A binder for this site on the small ribosomal subunit protein eS24 of Thermoplasma volcanium has to reconcile two kinds of chemistry. Exposed leucine, isoleucine and tyrosine side chains offer nonpolar surface to bury, but among them lie charged groups and backbone carbonyls that give up water only at a cost.

Target sequence: MVELVITEKRDNPILKRKELKYTLKFENARTPSREEIKEIIAKHEGAQKELIIVESNKQLTGKHEIVGYTKIYQDKASAMLYEPDYELIRNGLKQKEAK

Starting binder, a nanobody: EVQLVESGGGLVQPGRSLTLSCAASGFISRKDVVGWYRQAPGKQRELVAAIKRSIIYYADSVKGRFTISRDNAKNSIYLQMNSLRPEDTALYYCAKVDPTRGYGGPYTYKFYWGQGTQVTVSS

This is the structural model for those sequences.
Amino acid sequence: MVELVITEKRDNPILKRKELKYTLKFENARTPSREEIKEIIAKHEGAQKELIIVESNKQLTGKHEIVGYTKIYQDKASAMLYEPDYELIRNGLKQKEAK
Amino acid sequence: EVQLVESGGGLVQPGRSLTLSCAASGFISRKDVVGWYRQAPGKQRELVAAIKRSIIYYADSVKGRFTISRDNAKNSIYLQMNSLRPEDTALYYCAKVDPTRGYGGPYTYKFYWGQGTQVTVSS
């Protein structure tokens, strides 16, 4: 079982997004994947998965806890505008170039 | 370091048009977001229109009325504002937004703002 604890939530109207700092606790479970984290945040925040950019996840040494940071954009156009290509690709909003 | 200078604001009647111009000095990368933001009295600054590479963004409130364009040869950004309404009254800022990023932390963006040009739409 993975527990999500939001430690900070900020609205950023200029960048058209919410910014979440959180801790994920997963005692007696394996480390959740980026996609699993995105699904957990989508459900908790009532947001569409494609608008969620999981930017960082740092597992705490010796703990079944991840400290993370995630952005939730208001719409796809805003995400495409402000996010760099590598984040868009990593989060499924832009296709990786061939080669 | 880029500097941005806006011009073309003024007082106009509803339904009229204005063209805002933004002259940039210094380097603007294709990866940079350049665009127009506005701030009405008592409100937060908001994005109006922006360009990054071939991506063009318009706020819903201005779609179909405003057109953003960029002239790379003149290092300039333009906002054509048609069918102006009183709610378009604001101080309009040109901006360049440089993405900066470190792993493990929030995105940090560097905003380069102009001083703004006033647009007033009134009878």

All structures and binding outcomes here are computed predictions, and none comes from an assay. Numbering runs sequentially along each chain, without an antibody scheme.

At the outset, the binder's CDR2 loop covers the helix bearing target M80 and L81, framework Y37 hydrogen-bonds to target Y82, and the end of CDR3 rests on target I14 and L15. Each candidate is made from the current lead, initially this design, and its changes are kept only if it takes the lead.

## Candidate 1

G104S+G105N+P106W alters the middle of CDR3, where G104 has no stable partner, G105 grazes target Y69 and P106 rests against it. The model suggests that affinity stays about where it was. The binder shifts, W106 spreads over target R10, E19, L20, K21 and Y69, and the salt bridge from binder R53 to target D85 breaks. Gains and losses may cancel.

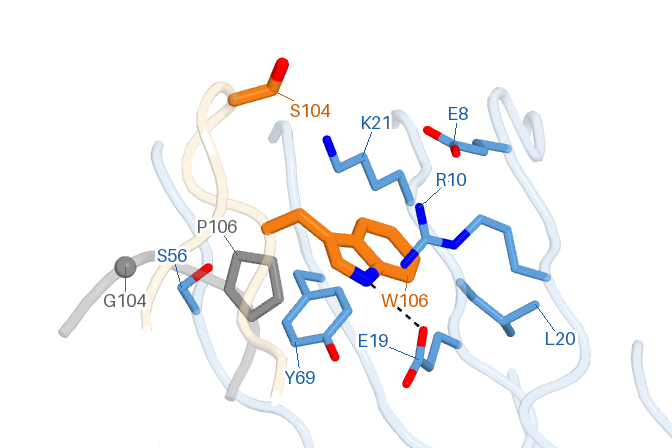
P106W and G104S are shown near target E19, K21 and Y69, with old side chains gray, new ones orange and target residues blue. Only one of the repeated predictions is pictured each time, with dashes for its possible hydrogen bonds; the text follows the consensus of the predictions, so the two can differ.

## Candidate 2

In G104S+P106G+Y107Q, the replaced glycine is unengaged, while the proline and, faintly, the tyrosine touch target Y69. The combination is likely neutral for binding. All the new residues merely brush the target, which suggests that the proline's packing contributes little.

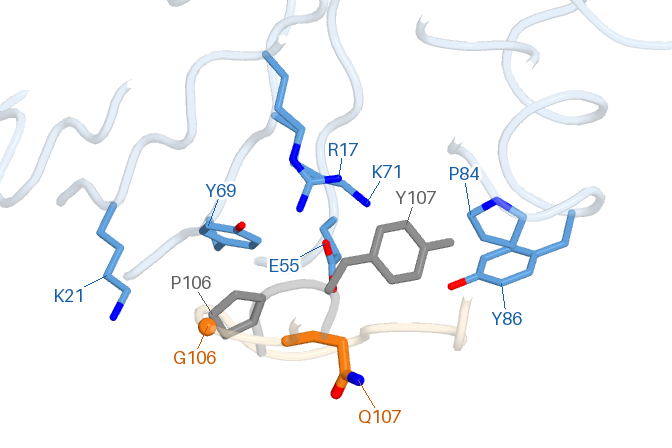
Y107Q and P106G appear with target R17, K21, E55 and Y69.

## Candidate 3

K52R+Y109F changes a CDR2 lysine that hydrogen-bonds to the backbone of target M80, L81 and E83, and a CDR3 tyrosine lying on target L15. The likely result is worse binding. R52 keeps those bonds and adds a salt bridge to target D85, while F109 meets target L15 and R17. These contacts do not explain the decline.

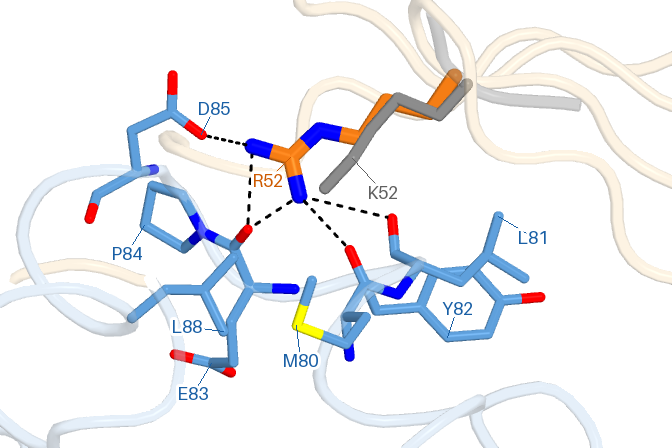
K52R is shown beside target M80, L81, E83 and D85.

## Candidate 4

K52H+I55E+Y57W+Y109W replaces the backbone-bonding lysine, I55 on target M80, Y57 on target K16, A77 and L81, and Y109 on target L15. With these changes, predicted affinity falls steeply. No reliable bound arrangement emerges. A shorter hydrogen-bond donor, a charge beside methionine and bulkier rings could each contribute.

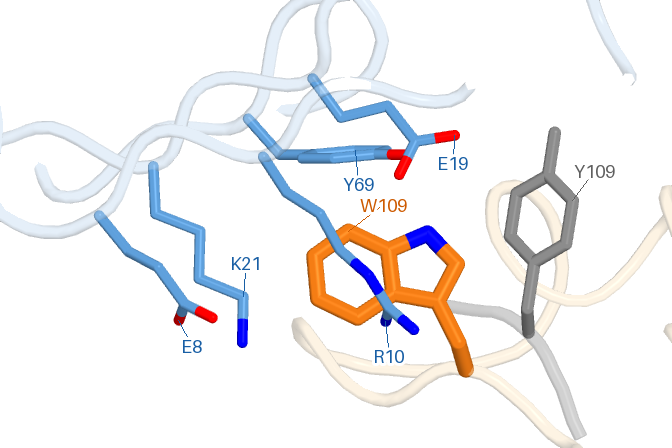
Y109W is drawn near target R10, E19, K21 and Y69, with the old binder laid onto the new pose.

## Candidate 5

Y57D+G105F removes the ring against target K16, A77 and L81 and enlarges a glycine that skims target Y69. The prediction is essentially no change from the current lead. In a shifted pose, D57 pairs with target K16 but approaches the like charge of D75, and F105 covers target E8, L20, K21 and Y69. Repulsion and lost helix contacts plausibly offset the additions.

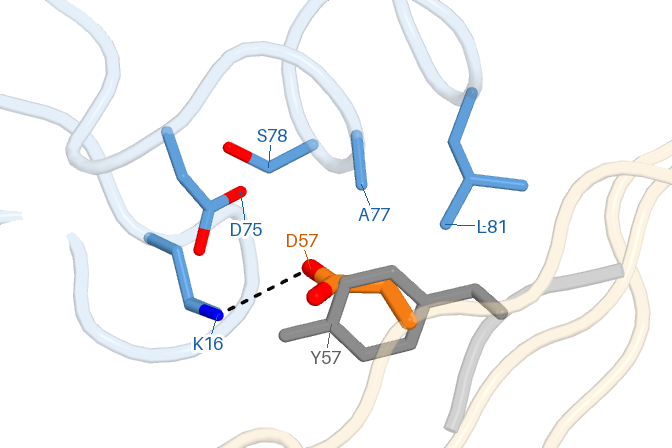
Y57D sits among target K16, D75, A77 and L81.

## Candidate 6

R30Y+Y109L changes a CDR1 arginine with no lasting contact and the tyrosine on target L15. When both are made, modelled binding goes up, and this becomes the current lead. L109 touches target L15 and Y82, and the binder resettles with framework Q44, R45 and E46 against target P13 and I14. Since Y30 remains unengaged, leucine's fit is the more direct explanation, though neither change is tested alone.

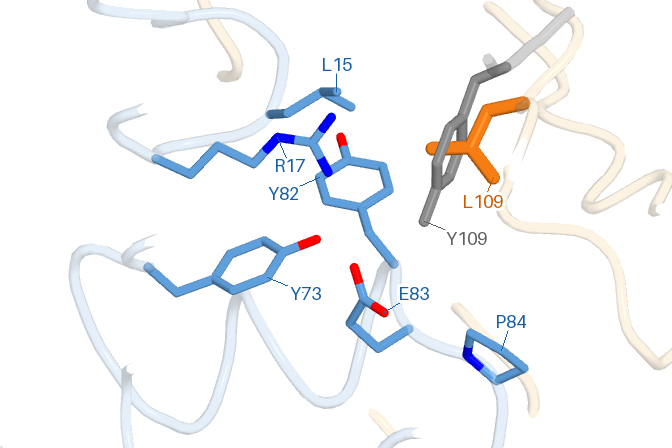
Y109L is shown with target L15, R17 and Y82.

## Candidate 7

I55V+Y57K+P106Y changes I55 on target M80, Y57 on target K16, A77, S78 and L81, and the now detached P106. The model suggests that affinity is little altered. V55 meets target A77, M80 and L81, while K57 hydrogen-bonds to target Q74 and pairs with D75. Losses elsewhere, including binder R53's bridge to target D85, may absorb the benefit.

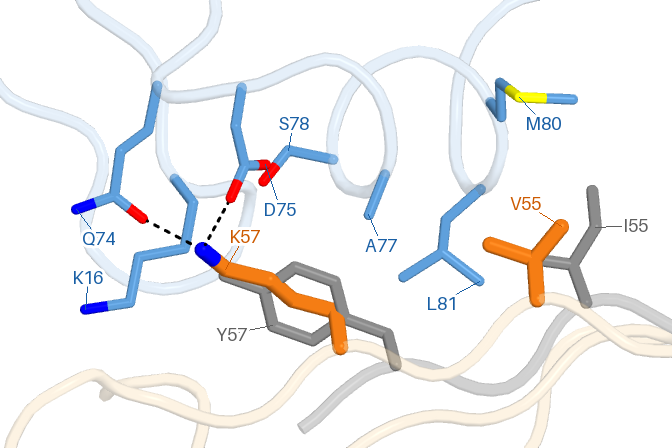
Y57K and I55V face target Q74, D75, A77 and M80.

## Candidate 8

K52R+I55L+Y57L+T108E changes the unengaged T108 and three residues along the target helix, of which K52 now only leans on target L81. The set is likely neutral relative to the current lead. R52 restores the backbone bonds and both leucines reach target L81, but binder L47 and L109 leave target Y82, perhaps an even exchange.

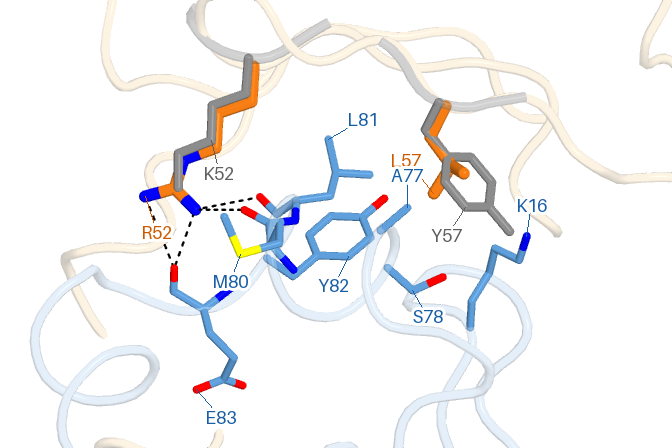
Y57L and K52R appear along target A77, M80, L81 and E83.

## Candidate 9

A50M+Y57L+P106V+L109V alters A50 and Y57, both on target L81, the free P106, and L109 on target L15 and Y82. Much worse binding is expected. M50 still meets target L81, but binder V33 loses that contact, and V109 retains only target L15. Crowding by methionine and valine's shorter reach are both plausible causes.

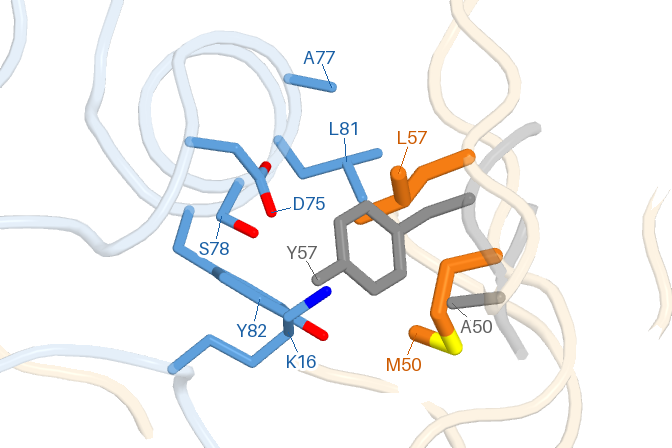
Y57L and A50M are shown against target A77, S78, L81 and Y82.

## Candidate 10

K52R+Y57L+Y103P+L109A changes two neighbours of target L81, the unengaged Y103, and the leucine spanning target L15 and Y82. Computed affinity falls. R52 bonds to the target backbone and D85, but A109 hardly reaches target L15, and framework contacts with target P13 and I14 are lost as the pose moves. Missing nonpolar bulk is a likely cause, although proline may also reshape CDR3.

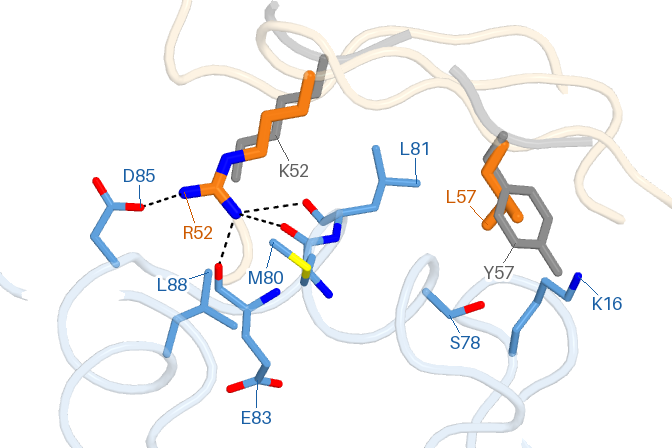
K52R and Y57L are drawn with target S78, L81, E83 and D85.

## Candidate 11

I55Y+Y107W enlarges the isoleucine on target M80 and a CDR3 tyrosine that grazes target E55 and Y86. The prediction is a probable regression from the current lead. Y55 hydrogen-bonds to the backbone of target A77, and W107 lies across target E19, L20, K21 and Y69. The accompanying shift breaks framework contacts with target P13, which may cost more than the rings supply.

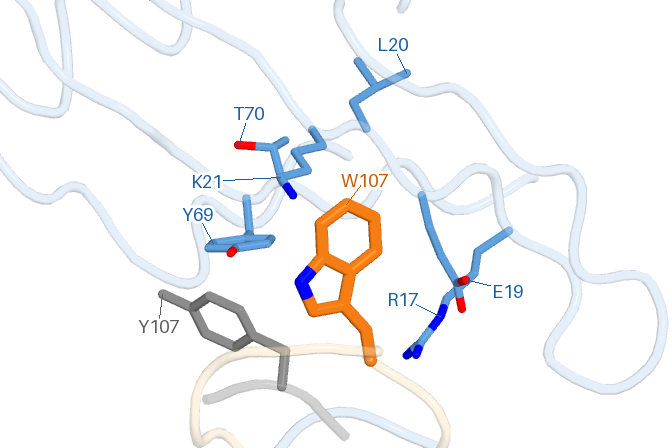
Y107W appears near target R17, E19, K21 and Y69, with the old binder superimposed on the new pose.

## Candidate 12

Y30D+V33I+K52R+Y57L changes the noncontacting Y30 and three residues touching target L81. Making these changes sends predicted binding down. I33 adds target Y82 and R52 bonds to the target backbone, while binder L47 and L109 lose Y82. The other changes also occur in neutral candidates, so suspicion falls on D30, although it has no contact to explain an effect.

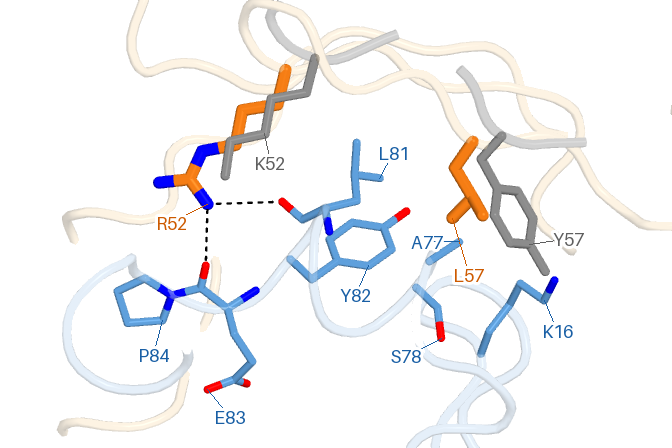
Y57L and K52R lie beside target A77, S78, L81 and E83.

## Candidate 13

V33I+K52R+L109Y changes two residues on target L81 and returns tyrosine to the position between target L15 and Y82. The model suggests lower affinity than before. Y109 keeps both partners and hydrogen-bonds to the backbone of target Y82, while R52 takes up a bridge to target D85 as binder R53 loses its own. The contacts give no clear cause, but the result fits a preference for leucine at 109.

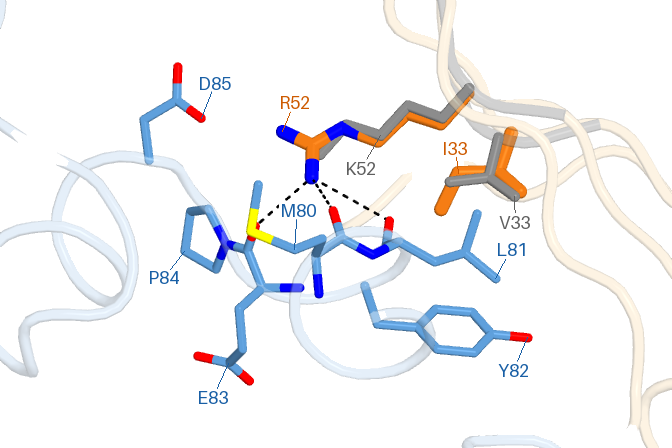
K52R and V33I are shown with target L81, Y82, E83 and D85.

## Candidate 14

R101V+F111W replaces a free CDR3 arginine and the phenylalanine on target I14 and L15. The pair is likely detrimental to binding. W111 has the same partners and V101 has none, while binder E46 leaves target P13 and binder R53 loses target D85. The larger ring may disturb the binder's seating.

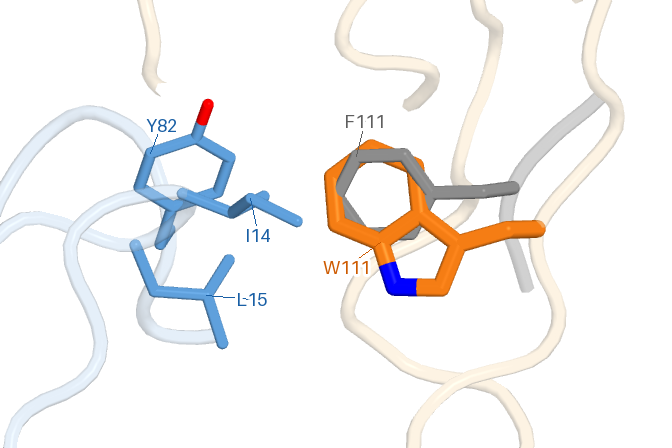
F111W is drawn beside target I14, L15 and Y82.

## Candidate 15

Y57L+T108E changes the tyrosine on target K16, A77, S78 and L81, along with a threonine that has no regular partner. Binding is likely unchanged. L57 touches the same target residues and E108 stays free, suggesting that position 57 does not need an aromatic ring.

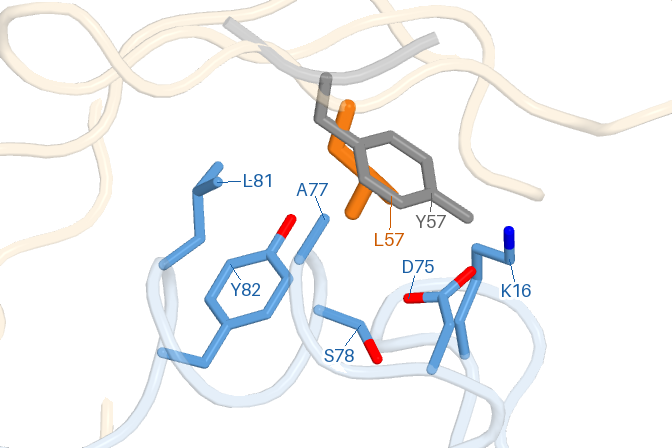
Y57L appears among target K16, A77, S78 and L81.

## Candidate 16

K52R+I55V+Y57K+T100Q changes K52 and Y57 around target L81, I55 on target M80, and the unengaged T100 in CDR3. Predicted affinity rises, and all four changes pass into the current lead.

R52 bonds to the backbone of target M80, L81 and E83 and pairs with D85. V55 covers target A77, M80 and L81, K57 engages target Q74 and D75, and Q100 hydrogen-bonds to target D85. Positive charges now meet acids on both sides of the nonpolar patch. Since the CDR2 changes brought no gain in earlier combinations, the benefit may depend on their union, on Q100, or on both.

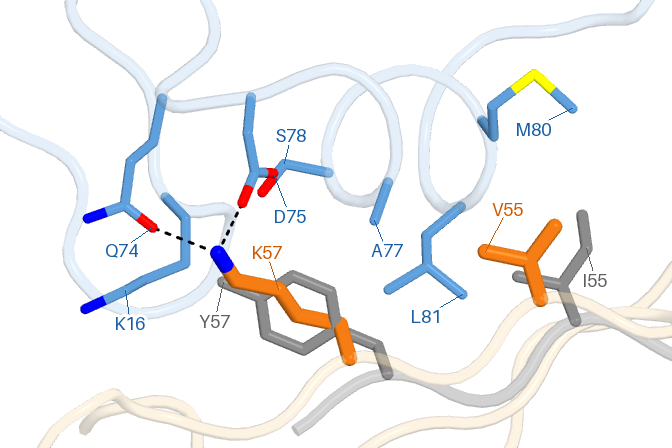
Y57K and I55V are shown against target Q74, D75, M80 and L81.

## Candidate 17

R101Y+Y103G+T108H alters three CDR3 residues without persistent target contacts. The candidate is predicted to be level with the current lead. None of the replacements engages the target, which probably explains the indifference, although nearby loop contacts rearrange.

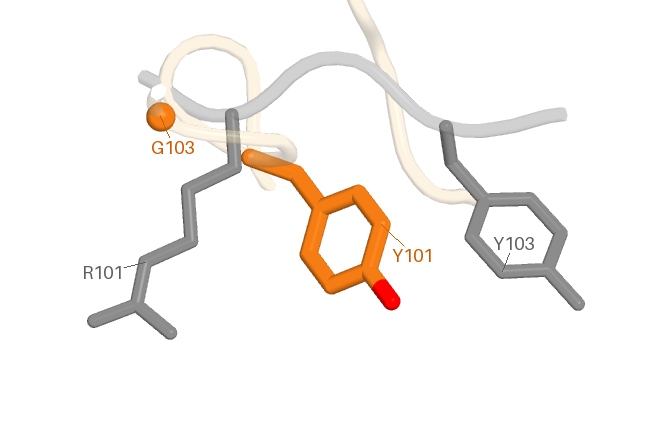
R101Y and Y103G are shown with no target residue close enough to draw.

## Candidate 18

P99I+R101Y+P106Y replaces a CDR3 proline on target Y82 and two unengaged residues. Modelled binding goes up slightly, making this the current lead. I99 rests on target E83 and P84, Y101 meets target P84 and Y86, and Y106 stays free. Binder Y107 gains hydrogen bonds to target K71 and E83, while binder R52 loses its bridge to target D85. Y101 found no partner in the previous candidate, so removing the prolines may let the loop settle here.

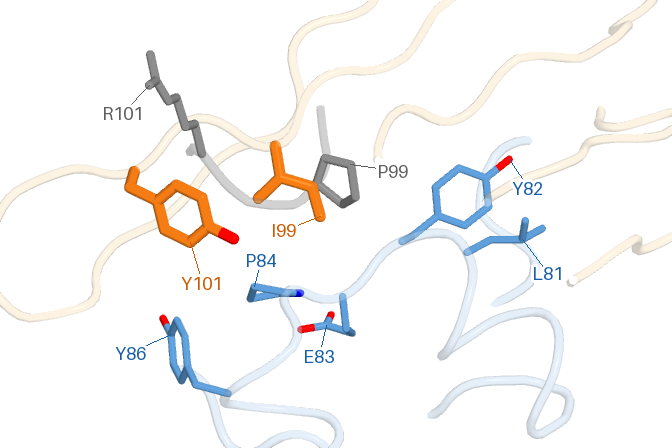
P99I and R101Y appear with target Y82, E83, P84 and Y86.

## Candidate 19

K31S+V33I+R53N+K57V changes the free K31, V33 on target L81 and Y82, and R53 and K57, which pair with target D85 and D75 respectively. The model suggests that affinity remains about the same. I33 keeps valine's partners, S31 and N53 have none, and V57 lies on target K16, A77 and L81. The lost salt bridges may be worth little in water, and removing R53 also relieves a like-charge approach to target K94.

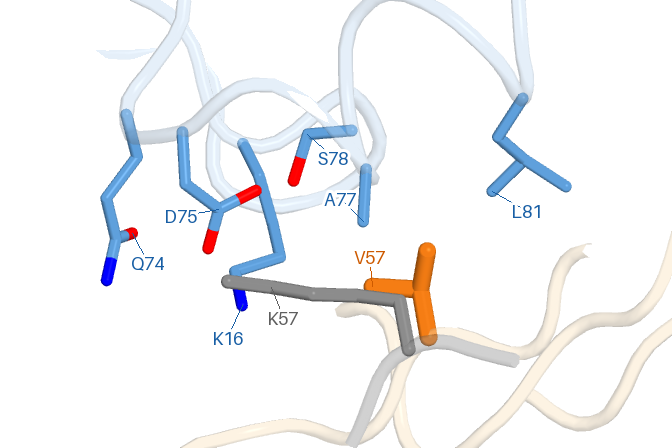
K57V is shown among target K16, D75, A77 and L81.

## What the site asks of a binder

Candidate 18 is the best design overall and is predicted to bind far better than the start. It carries R30Y+K52R+I55V+Y57K+P99I+T100Q+R101Y+P106Y+Y109L.

Final sequence: EVQLVESGGGLVQPGRSLTLSCAASGFISYKDVVGWYRQAPGKQRELVAAIRRSVIKYADSVKGRFTISRDNAKNSIYLQMNSLRPEDTALYYCAKVDIQYGYGGYYTLKFYWGQGTQVTVSS

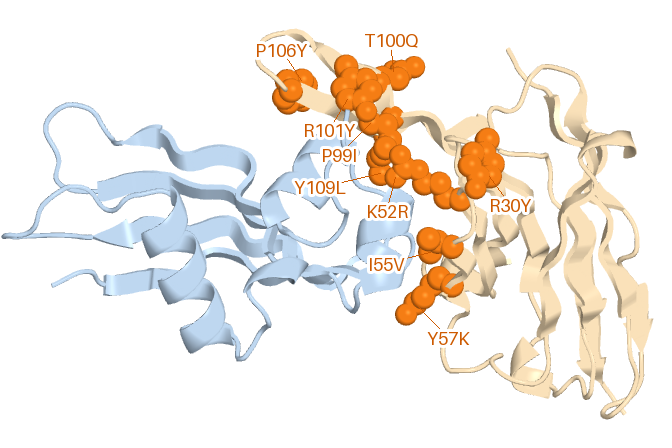
The whole final complex shows the target in pale blue and the binder in pale orange, with side chains that differ from the start as orange spheres.

The predictions favor a closely fitted nonpolar centre. Compact binder residues V33, A50 and V55 surround target L81, L109 spans target L15 and Y82, and F111 covers target I14 and L15. The framework takes part, with Y37 bonded to target Y82 and residues 44 to 47 against target P13 and I14.

Around this centre, they favor a combination: a long hydrogen-bond donor at binder position 52 for the backbone at the helix end, lysine at 57 toward target D75, and nonpolar or aromatic side chains at 99, 101 and 107 around target P84 and Y86. Position 57 is tolerant, also accepting leucine or valine.

They argue against shrinking L109 or making it aromatic and, less securely, against extra bulk at binder positions 50 and 111, an acid at 30, or an acid or ring at 55, all of which were tested only alongside other changes. Large CDR3 rings reaching toward target K21 and Y69 bring no predicted gain in the combinations tried, so added contact appears less useful here than a well-seated centre.